Student: The target is a bacterial peptidoglycan binding-like domain-containing protein.

Target sequence: MSAYEHNSDKFGYLNLEDFEHVQKALSELGFDPGKIDGKDGPNTQKAVREFQASASIKIDGIVGPQTRQSLVEELDRRSQDEAAS

Starting antibody Fv, numbered sequentially along each chain: VH: EVQLVESGGVVVQPGGSLRLSCAASGFTISKHNMSWVRQAPGKGLEWVSLITVVLGKTYYADSVKGRFTISRDNSKNSLYLQMSSLRAEDTALYYCASTYYYEKDGILVMEEVWGKGTTVTVSS VL: DIQMTQSPSSLSASVGDRVTITCQASQVIEDRLNWYQQKPGKAPKLLIYDASILQTGVPSRFSGSGSGTDFTFTISSLQPEDIATYYCQQMFDLPRTFGPGTKVDIK

A model of the two together, with the target as the first chain:
């Protein structure tokens, strides 16, 4: 099991080792990556920077370990908020 | 139009507790990282606390950690700072600030809004 | 914590003079540095973010440069309304530490 896996009823299964899944995660969280194609284009870099700013982590447009972890944690948090209501 | 208004600053005894409020108008705080910054009389700016949009994580300066709690209530469009175990060195003007990022024409734009502050005096 | 220093702590200059303020970080912060102006009795005002990007509505006489650990803030032609204290703030890491400030006065 990867450290960057998420599974929930709300978002389904995502493994953020897969860049296409990173793009899908960004989109689900409201950060539009453009085309979800597994390619790190300008729209995906923009979405990554906006996510990083909103998470108060390094804003470099690079999907590294900290960004992957933050994405998983936010997916987890939002799926738990829905269940609690 | 766009503004932040702090309130709740009073004179309080050492060891006391106090809650500061910051009400936003002209925008919704749910998409903004929100912070508290303070300035003791005649001194420079000191960053105090932050609550993030993503993860809702809270961060504190070492000088207030364990004594202050930042929180937000998106339904009231308001930010709070709960202060306890107040000390004389906490005497300051407390500012609320919001930070929002967006891209325009390939540039990441940063916008900040600051309130006018509310004064906390910790005195015997 | 990232320590920020500013130099000088205060200065006096004539209207029309070029004013330069420096800010140093205790570790590399890339270009993640803001400059603020604070006039007496007022809240701080963001002038420059990301070391060199001028905030909307800020006069072009203000500029910033630098990256890494060494940063410079410049007023190309000092005006009477520029009397204020100027602060740098690093935005690279938490806590978001401020410099101690530089007080600018007119001779």
């Amino acid at each position: 099991m990867s450290a960057y896996e998420h599974n929930s009823d709300k978002f389904g299964y995502l493994n953020l080792e897969d860049f296409e899944h990173v793009q899908k995660a960004l989109s689900e969280l409201g950060f539009d990556p453009g085309k979800i194609d597994g390619k790190d284009g300008p729209n995906t870099q923009k979405a990554v920077r906006e996510f990083q700013a909103s998470a108060s982590i390094k804003i470099d447009g690079i999907v590294g370990p900290q960004t992957r972890q933050s994405l998983v944690e936010e997916l987890d948090r939002r799926s738990q908020d829905e269940a609690a209501s | 139009e766009v503004q932040l208004v702090e309130s709740g600053g009073v004179v309080v005894q050492p060891g006391g507790s106090l809650r500061l409020s910051c009400a936003a108008s002209g925008f919704t705080i749910s998409k903004h990282n929100m912070s508290w910054v303070r300035q003791a009389p005649g001194k420079g700016l000191e960053w105090v606390s932050l609550i993030t949009v993503v993860l809702g994580k809270t961060y504190y300066a070492d000088s207030v950690k364990g004594r202050f709690t930042i929180s937000r209530d998106n339904s009231k469009n308001s930010l709070y700072l709960q202060m306890s175990s107040l000390r004389a060195e906490d005497t300051a003007l407390y500012y609320c600030a919001s930070t929002y990022y967006y891209e325009k024409d390939g540039i990441l734009v940063m916008e900040e809004v600051w309130g006018k502050g509310t004064t906390v005096t910790v005195s015997s | 914590d990232i320590q920020m220093t500013q130099s000088p702590s205060s200065l006096s200059a004539s209207v029309g003079d070029r004013v330069t303020i420096t800010c140093q970080a205790s570790q590399v912060i890339e270009d993640r540095l803001n400059w603020y102006q604070q006039k007496p009795g007022k809240a701080p005002k963001l002038l420059i973010y990301d070391a060199s990007i001028l905030q909307t509505g800020v006069p072009s006489r203000f500029s910033g440069s630098g990256s890494g650990t060494d940063f410079t803030f410049t007023i190309s032609s000092l005006q009477p309304e520029d009397i204020a204290t100027y602060y740098c703030q690093q935005m690279f890491d938490l806590p978001r530490t401020f410099g101690p400030g530089t007080k600018v006065d007119i001779k």

Everything said here about structure and binding is computed, not measured. What does light-chain R32F do?

Tutor: Predicted affinity is about the same. The arginine grazes target I59, whereas phenylalanine rests against target K58, and heavy-chain N33 loses contact with target S54. The starting design remains the incumbent.

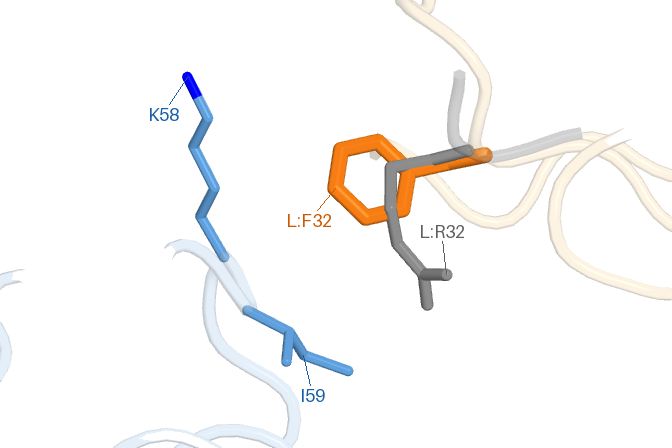
Light-chain R32F near target K58 and I59, with the old side chain gray, the new one orange and target residues blue. These views use one predicted model apiece and draw its polar contacts as dashes; the text counts only contacts that most of the models share.

Student: And heavy-chain L55M?

Tutor: It ranks worse. This CDR-H2 leucine lies against target S70, E73 and E74, and its backbone hydrogen-bonds to E74. With methionine the complex cannot be modelled reliably, so a preference for leucine's branched shape is only a guess.

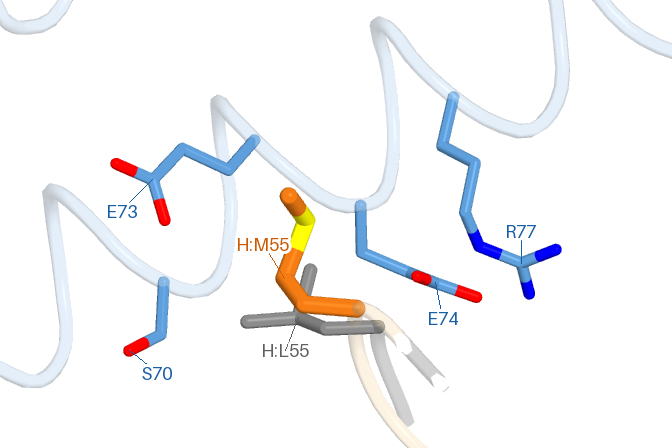
Heavy-chain L55M beside target S70, E73, E74 and R77.

Student: What about heavy-chain L55I/G56D?

Tutor: The pair comes out behind in the prediction. The leucine's contacts and the glycine's faint touch on target R77 give way to an uncertain placement. Aspartate might seem a natural partner for arginine, but its effect cannot be separated from the isoleucine's.

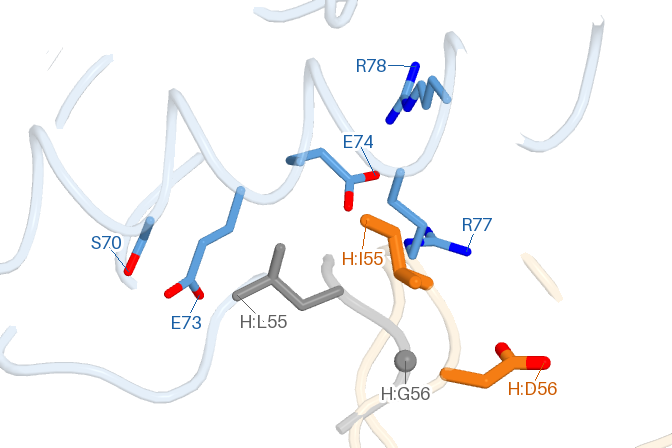
Heavy-chain L55I/G56D laid onto the earlier pose, with target S70, E73, E74, R77 and R78.

Student: Heavy-chain G56L?

Tutor: Predicted affinity rises. Glycine has no side chain to offer target R77, while leucine settles against it, plausibly using the nonpolar stretch of the arginine. This candidate becomes the incumbent.

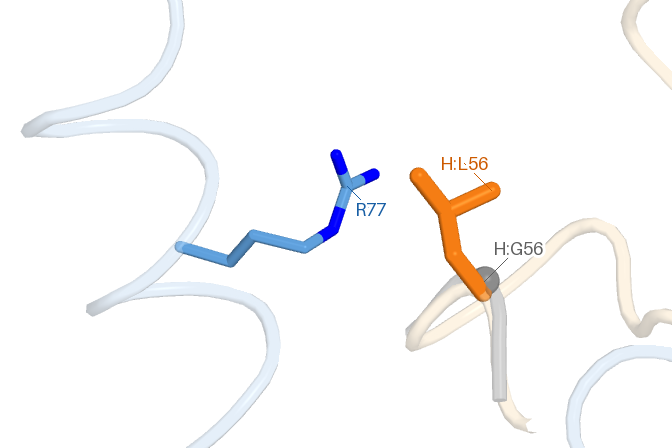
Heavy-chain G56L next to target R77.

Student: How does heavy-chain L50I fare?

Tutor: Computed binding goes down. Both residues only brush target S56, so the contacts don't explain the loss.

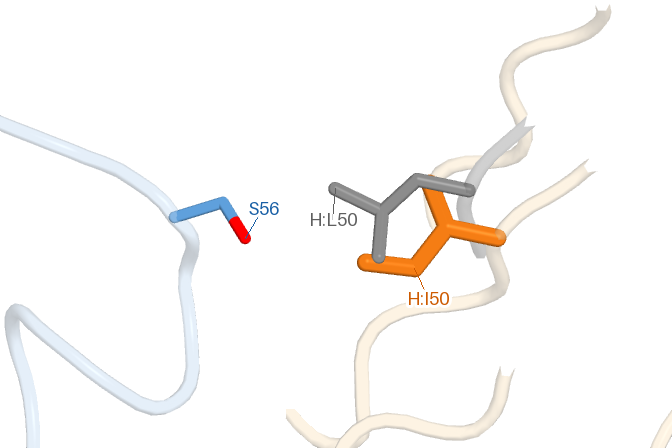
Heavy-chain L50I near target S56.

Student: What happens with heavy-chain E103K?

Tutor: Predicted affinity falls sharply. In CDR-H3, the glutamate lies against target K46, forms a salt bridge with target R49 and hydrogen-bonds through its backbone to target E50. The lysine candidate has no dependable placement, perhaps because it brings a positive charge toward two others.

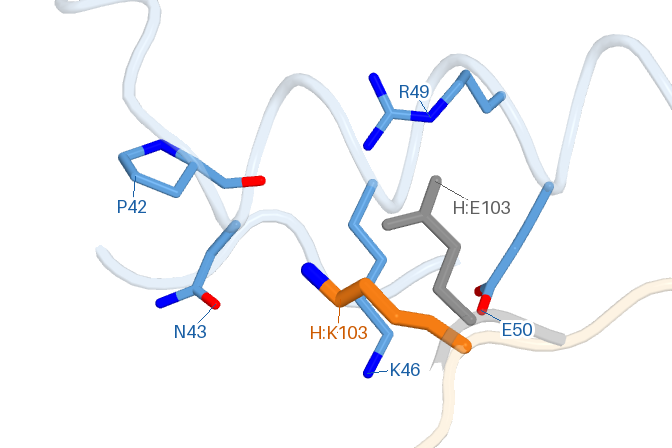
Heavy-chain E103K laid onto the earlier pose, with target K46, R49 and E50.

Student: And heavy-chain V53I?

Tutor: It ranks far worse. The CDR-H2 valine sits against target S54, and with isoleucine the prediction finds no trustworthy arrangement. Even one extra carbon may be hard to accommodate here.

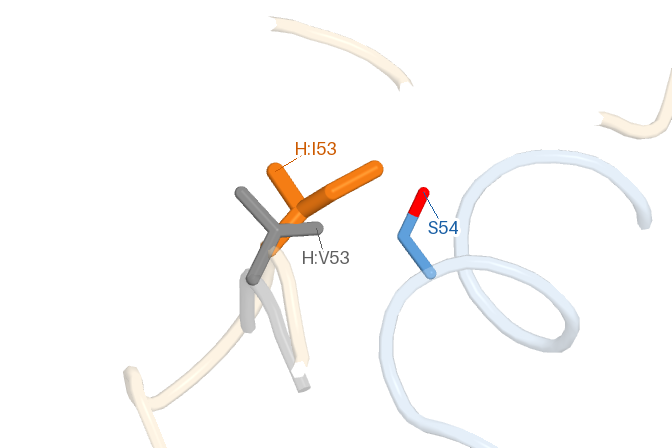
Heavy-chain V53I beside target S54.

Student: What about heavy-chain V53S/L55Y?

Tutor: Predicted affinity is lower. Serine replaces valine's packing with a hydrogen bond to the backbone of target S54. Tyrosine lies against target A55, S70 and E73, hydrogen-bonds to S70 and keeps the backbone bond to target E74, but loses leucine's packing there. The new polar bonds may not repay the lost packing, though neither change can be blamed alone.

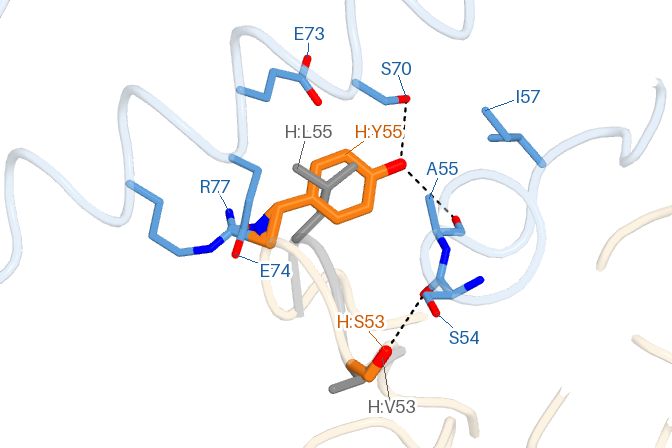
Heavy-chain V53S/L55Y with target S54, A55, S70, E73 and E74.

Student: Suppose heavy-chain V53I comes with light-chain R96W?

Tutor: That candidate comes out far behind in the prediction. The incumbent's valine meets target S54 and its arginine hydrogen-bonds to target S56, but the new geometry is too uncertain to read. V53I does similarly alone, so we learn little about the tryptophan.

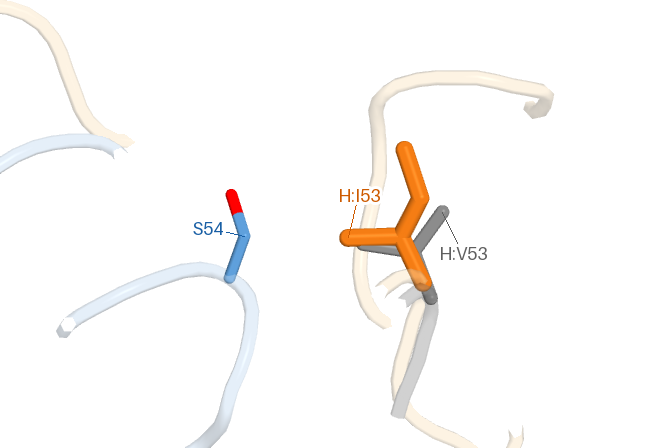
Heavy-chain V53I with target S54.

Student: Heavy-chain E103V?

Tutor: Computed binding goes up. Valine gives up the salt bridge but nestles against target K46, R49 and E50, keeping the backbone bond to E50. The backbone of heavy-chain G106 also gains a hydrogen bond to target R49. Charged side chains have nonpolar stems, and covering them apparently serves better here than pairing charges. E103V joins G56L in the incumbent.

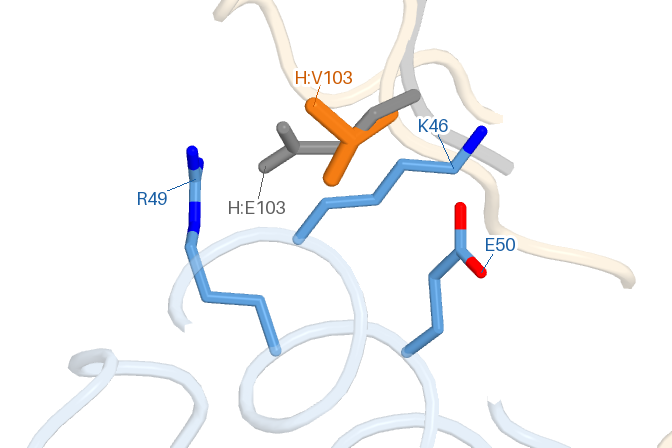
Heavy-chain E103V among target K46, R49 and E50.

Student: Next door, what does heavy-chain Y102F do?

Tutor: It ranks about level. Either ring only skims target E50, so the hydroxyl seems to matter little. The incumbent keeps its tyrosine.

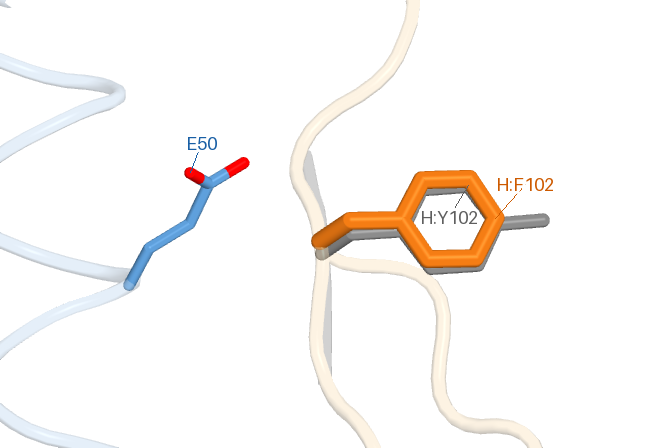
Heavy-chain Y102F near target E50.

Student: And light-chain E30Q?

Tutor: Predicted affinity falls. The CDR-L1 glutamate forms a salt bridge with target K58, while glutamine, similar in size but neutral, holds no lasting contact. Here the charge itself appears to count.

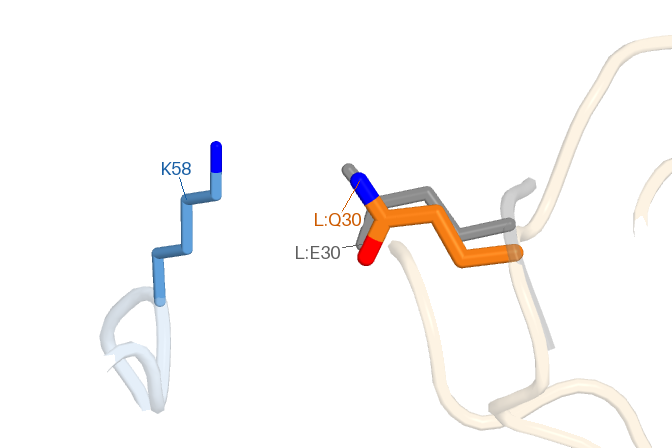
Light-chain E30Q near target K58.

Student: How about heavy-chain V53L?

Tutor: It comes out behind in the prediction. Leucine still meets target S54 and adds a backbone-to-backbone hydrogen bond with it, but heavy-chain K57 loses its salt bridge to target E73. The larger side chain may nudge the loop.

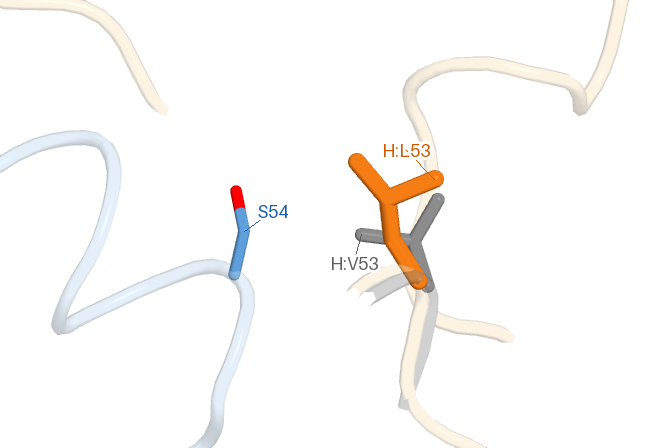
Heavy-chain V53L against target S54.

Student: What does heavy-chain N33L/Y101F give?

Tutor: Predicted affinity is much higher. In CDR-H1, asparagine hydrogen-bonds to the backbone of target A53 and rests on target S54, whereas leucine only grazes those two and target S56. Phenylalanine keeps the tyrosine's contact with target A53 but not with target I59. Meanwhile, heavy-chain V53 gains a backbone-to-backbone bond with target S54, and heavy-chain V103 a backbone bond to target K46. The less polar pair may let the loops seat better, but the credit cannot be divided. Both changes enter the incumbent.

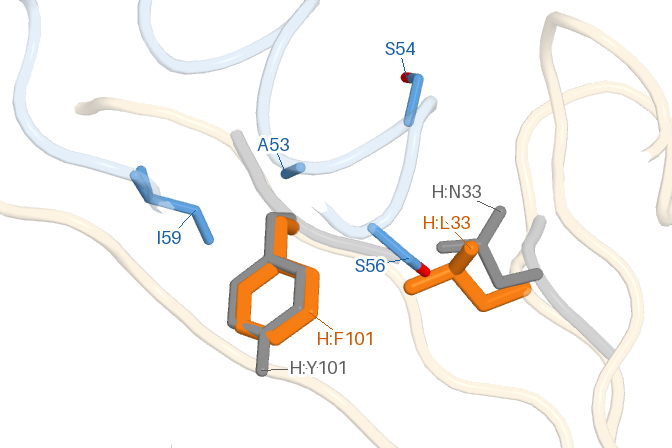
Heavy-chain N33L/Y101F with target A53, S54, S56 and I59.

Student: And heavy-chain V53L on this background?

Tutor: Computed binding goes down steeply. Valine and leucine both touch target S54 and make the same backbone bond, so the contacts leave the drop unexplained.

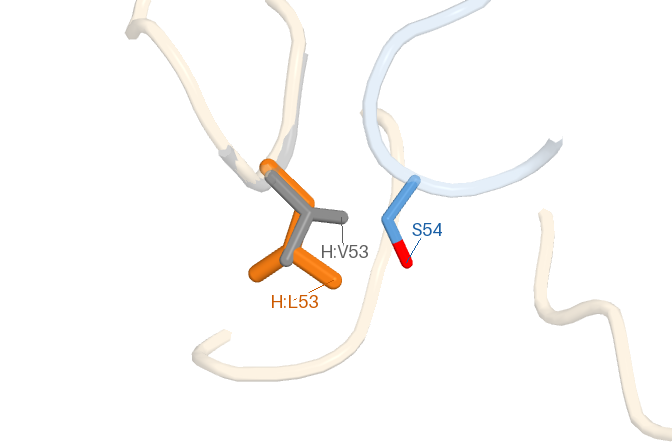
Heavy-chain V53L alongside target S54.

Student: What about heavy-chain L50M/F101W?

Tutor: It ranks worse. Methionine, like leucine, hardly reaches target S56. Tryptophan keeps the contact with target A53 and extends to target I59, and light-chain R96 regains its hydrogen bond to target S56. The added contacts don't account for the result, and either change could be responsible.

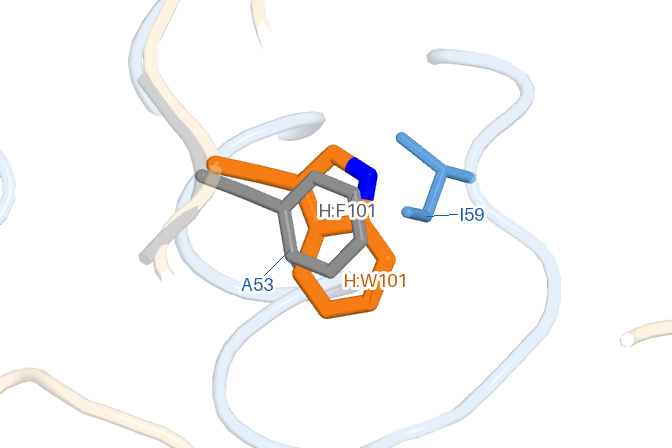
Heavy-chain F101W with target A53 and I59.

Student: Which design is best overall, and what does this target want?

Tutor: The incumbent, carrying heavy-chain N33L/G56L/Y101F/E103V, ranks far better than the start and has a confidently predicted interface.

Final sequence: VH: EVQLVESGGVVVQPGGSLRLSCAASGFTISKHLMSWVRQAPGKGLEWVSLITVVLLKTYYADSVKGRFTISRDNSKNSLYLQMSSLRAEDTALYYCASTYFYVKDGILVMEEVWGKGTTVTVSS VL: DIQMTQSPSSLSASVGDRVTITCQASQVIEDRLNWYQQKPGKAPKLLIYDASILQTGVPSRFSGSGSGTDFTFTISSLQPEDIATYYCQQMFDLPRTFGPGTKVDIK

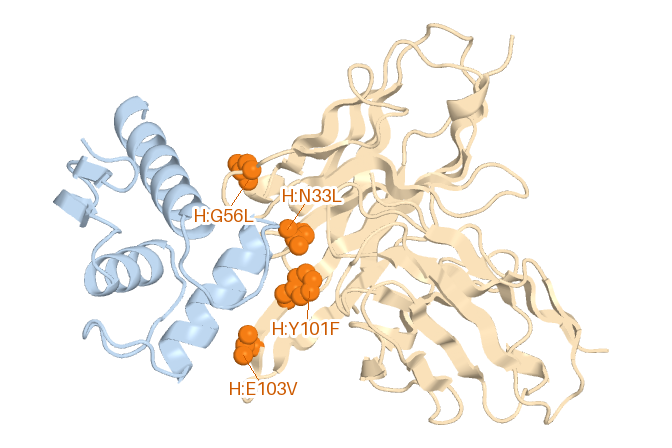
The final complex, with the target pale blue, the binder pale orange and the changed side chains as orange spheres.

Tutor: The predictions favor a run of aliphatic side chains in CDR-H2. Heavy-chain V53 and V54 bond backbone to backbone with target S54, and V54, never varied, also contacts target F31, F51, A55 and E74. Heavy-chain L55 covers target S70, E73 and E74, and heavy-chain L56 covers target R77.

In CDR-H3 they favor a small nonpolar residue at heavy-chain 103 against target K46 and R49, supported by backbone hydrogen bonds. Heavy-chain F101, favored together with L33, meets target A53, and heavy-chain L108 meets target I59. Two salt bridges complete the modelled interface: light-chain E30 with target K58, and heavy-chain K57 with target E73.

The predictions argue against enlarging heavy-chain V53, replacing heavy-chain L50 or L55 with the residues tried, putting lysine at heavy-chain 103, or neutralizing light-chain E30.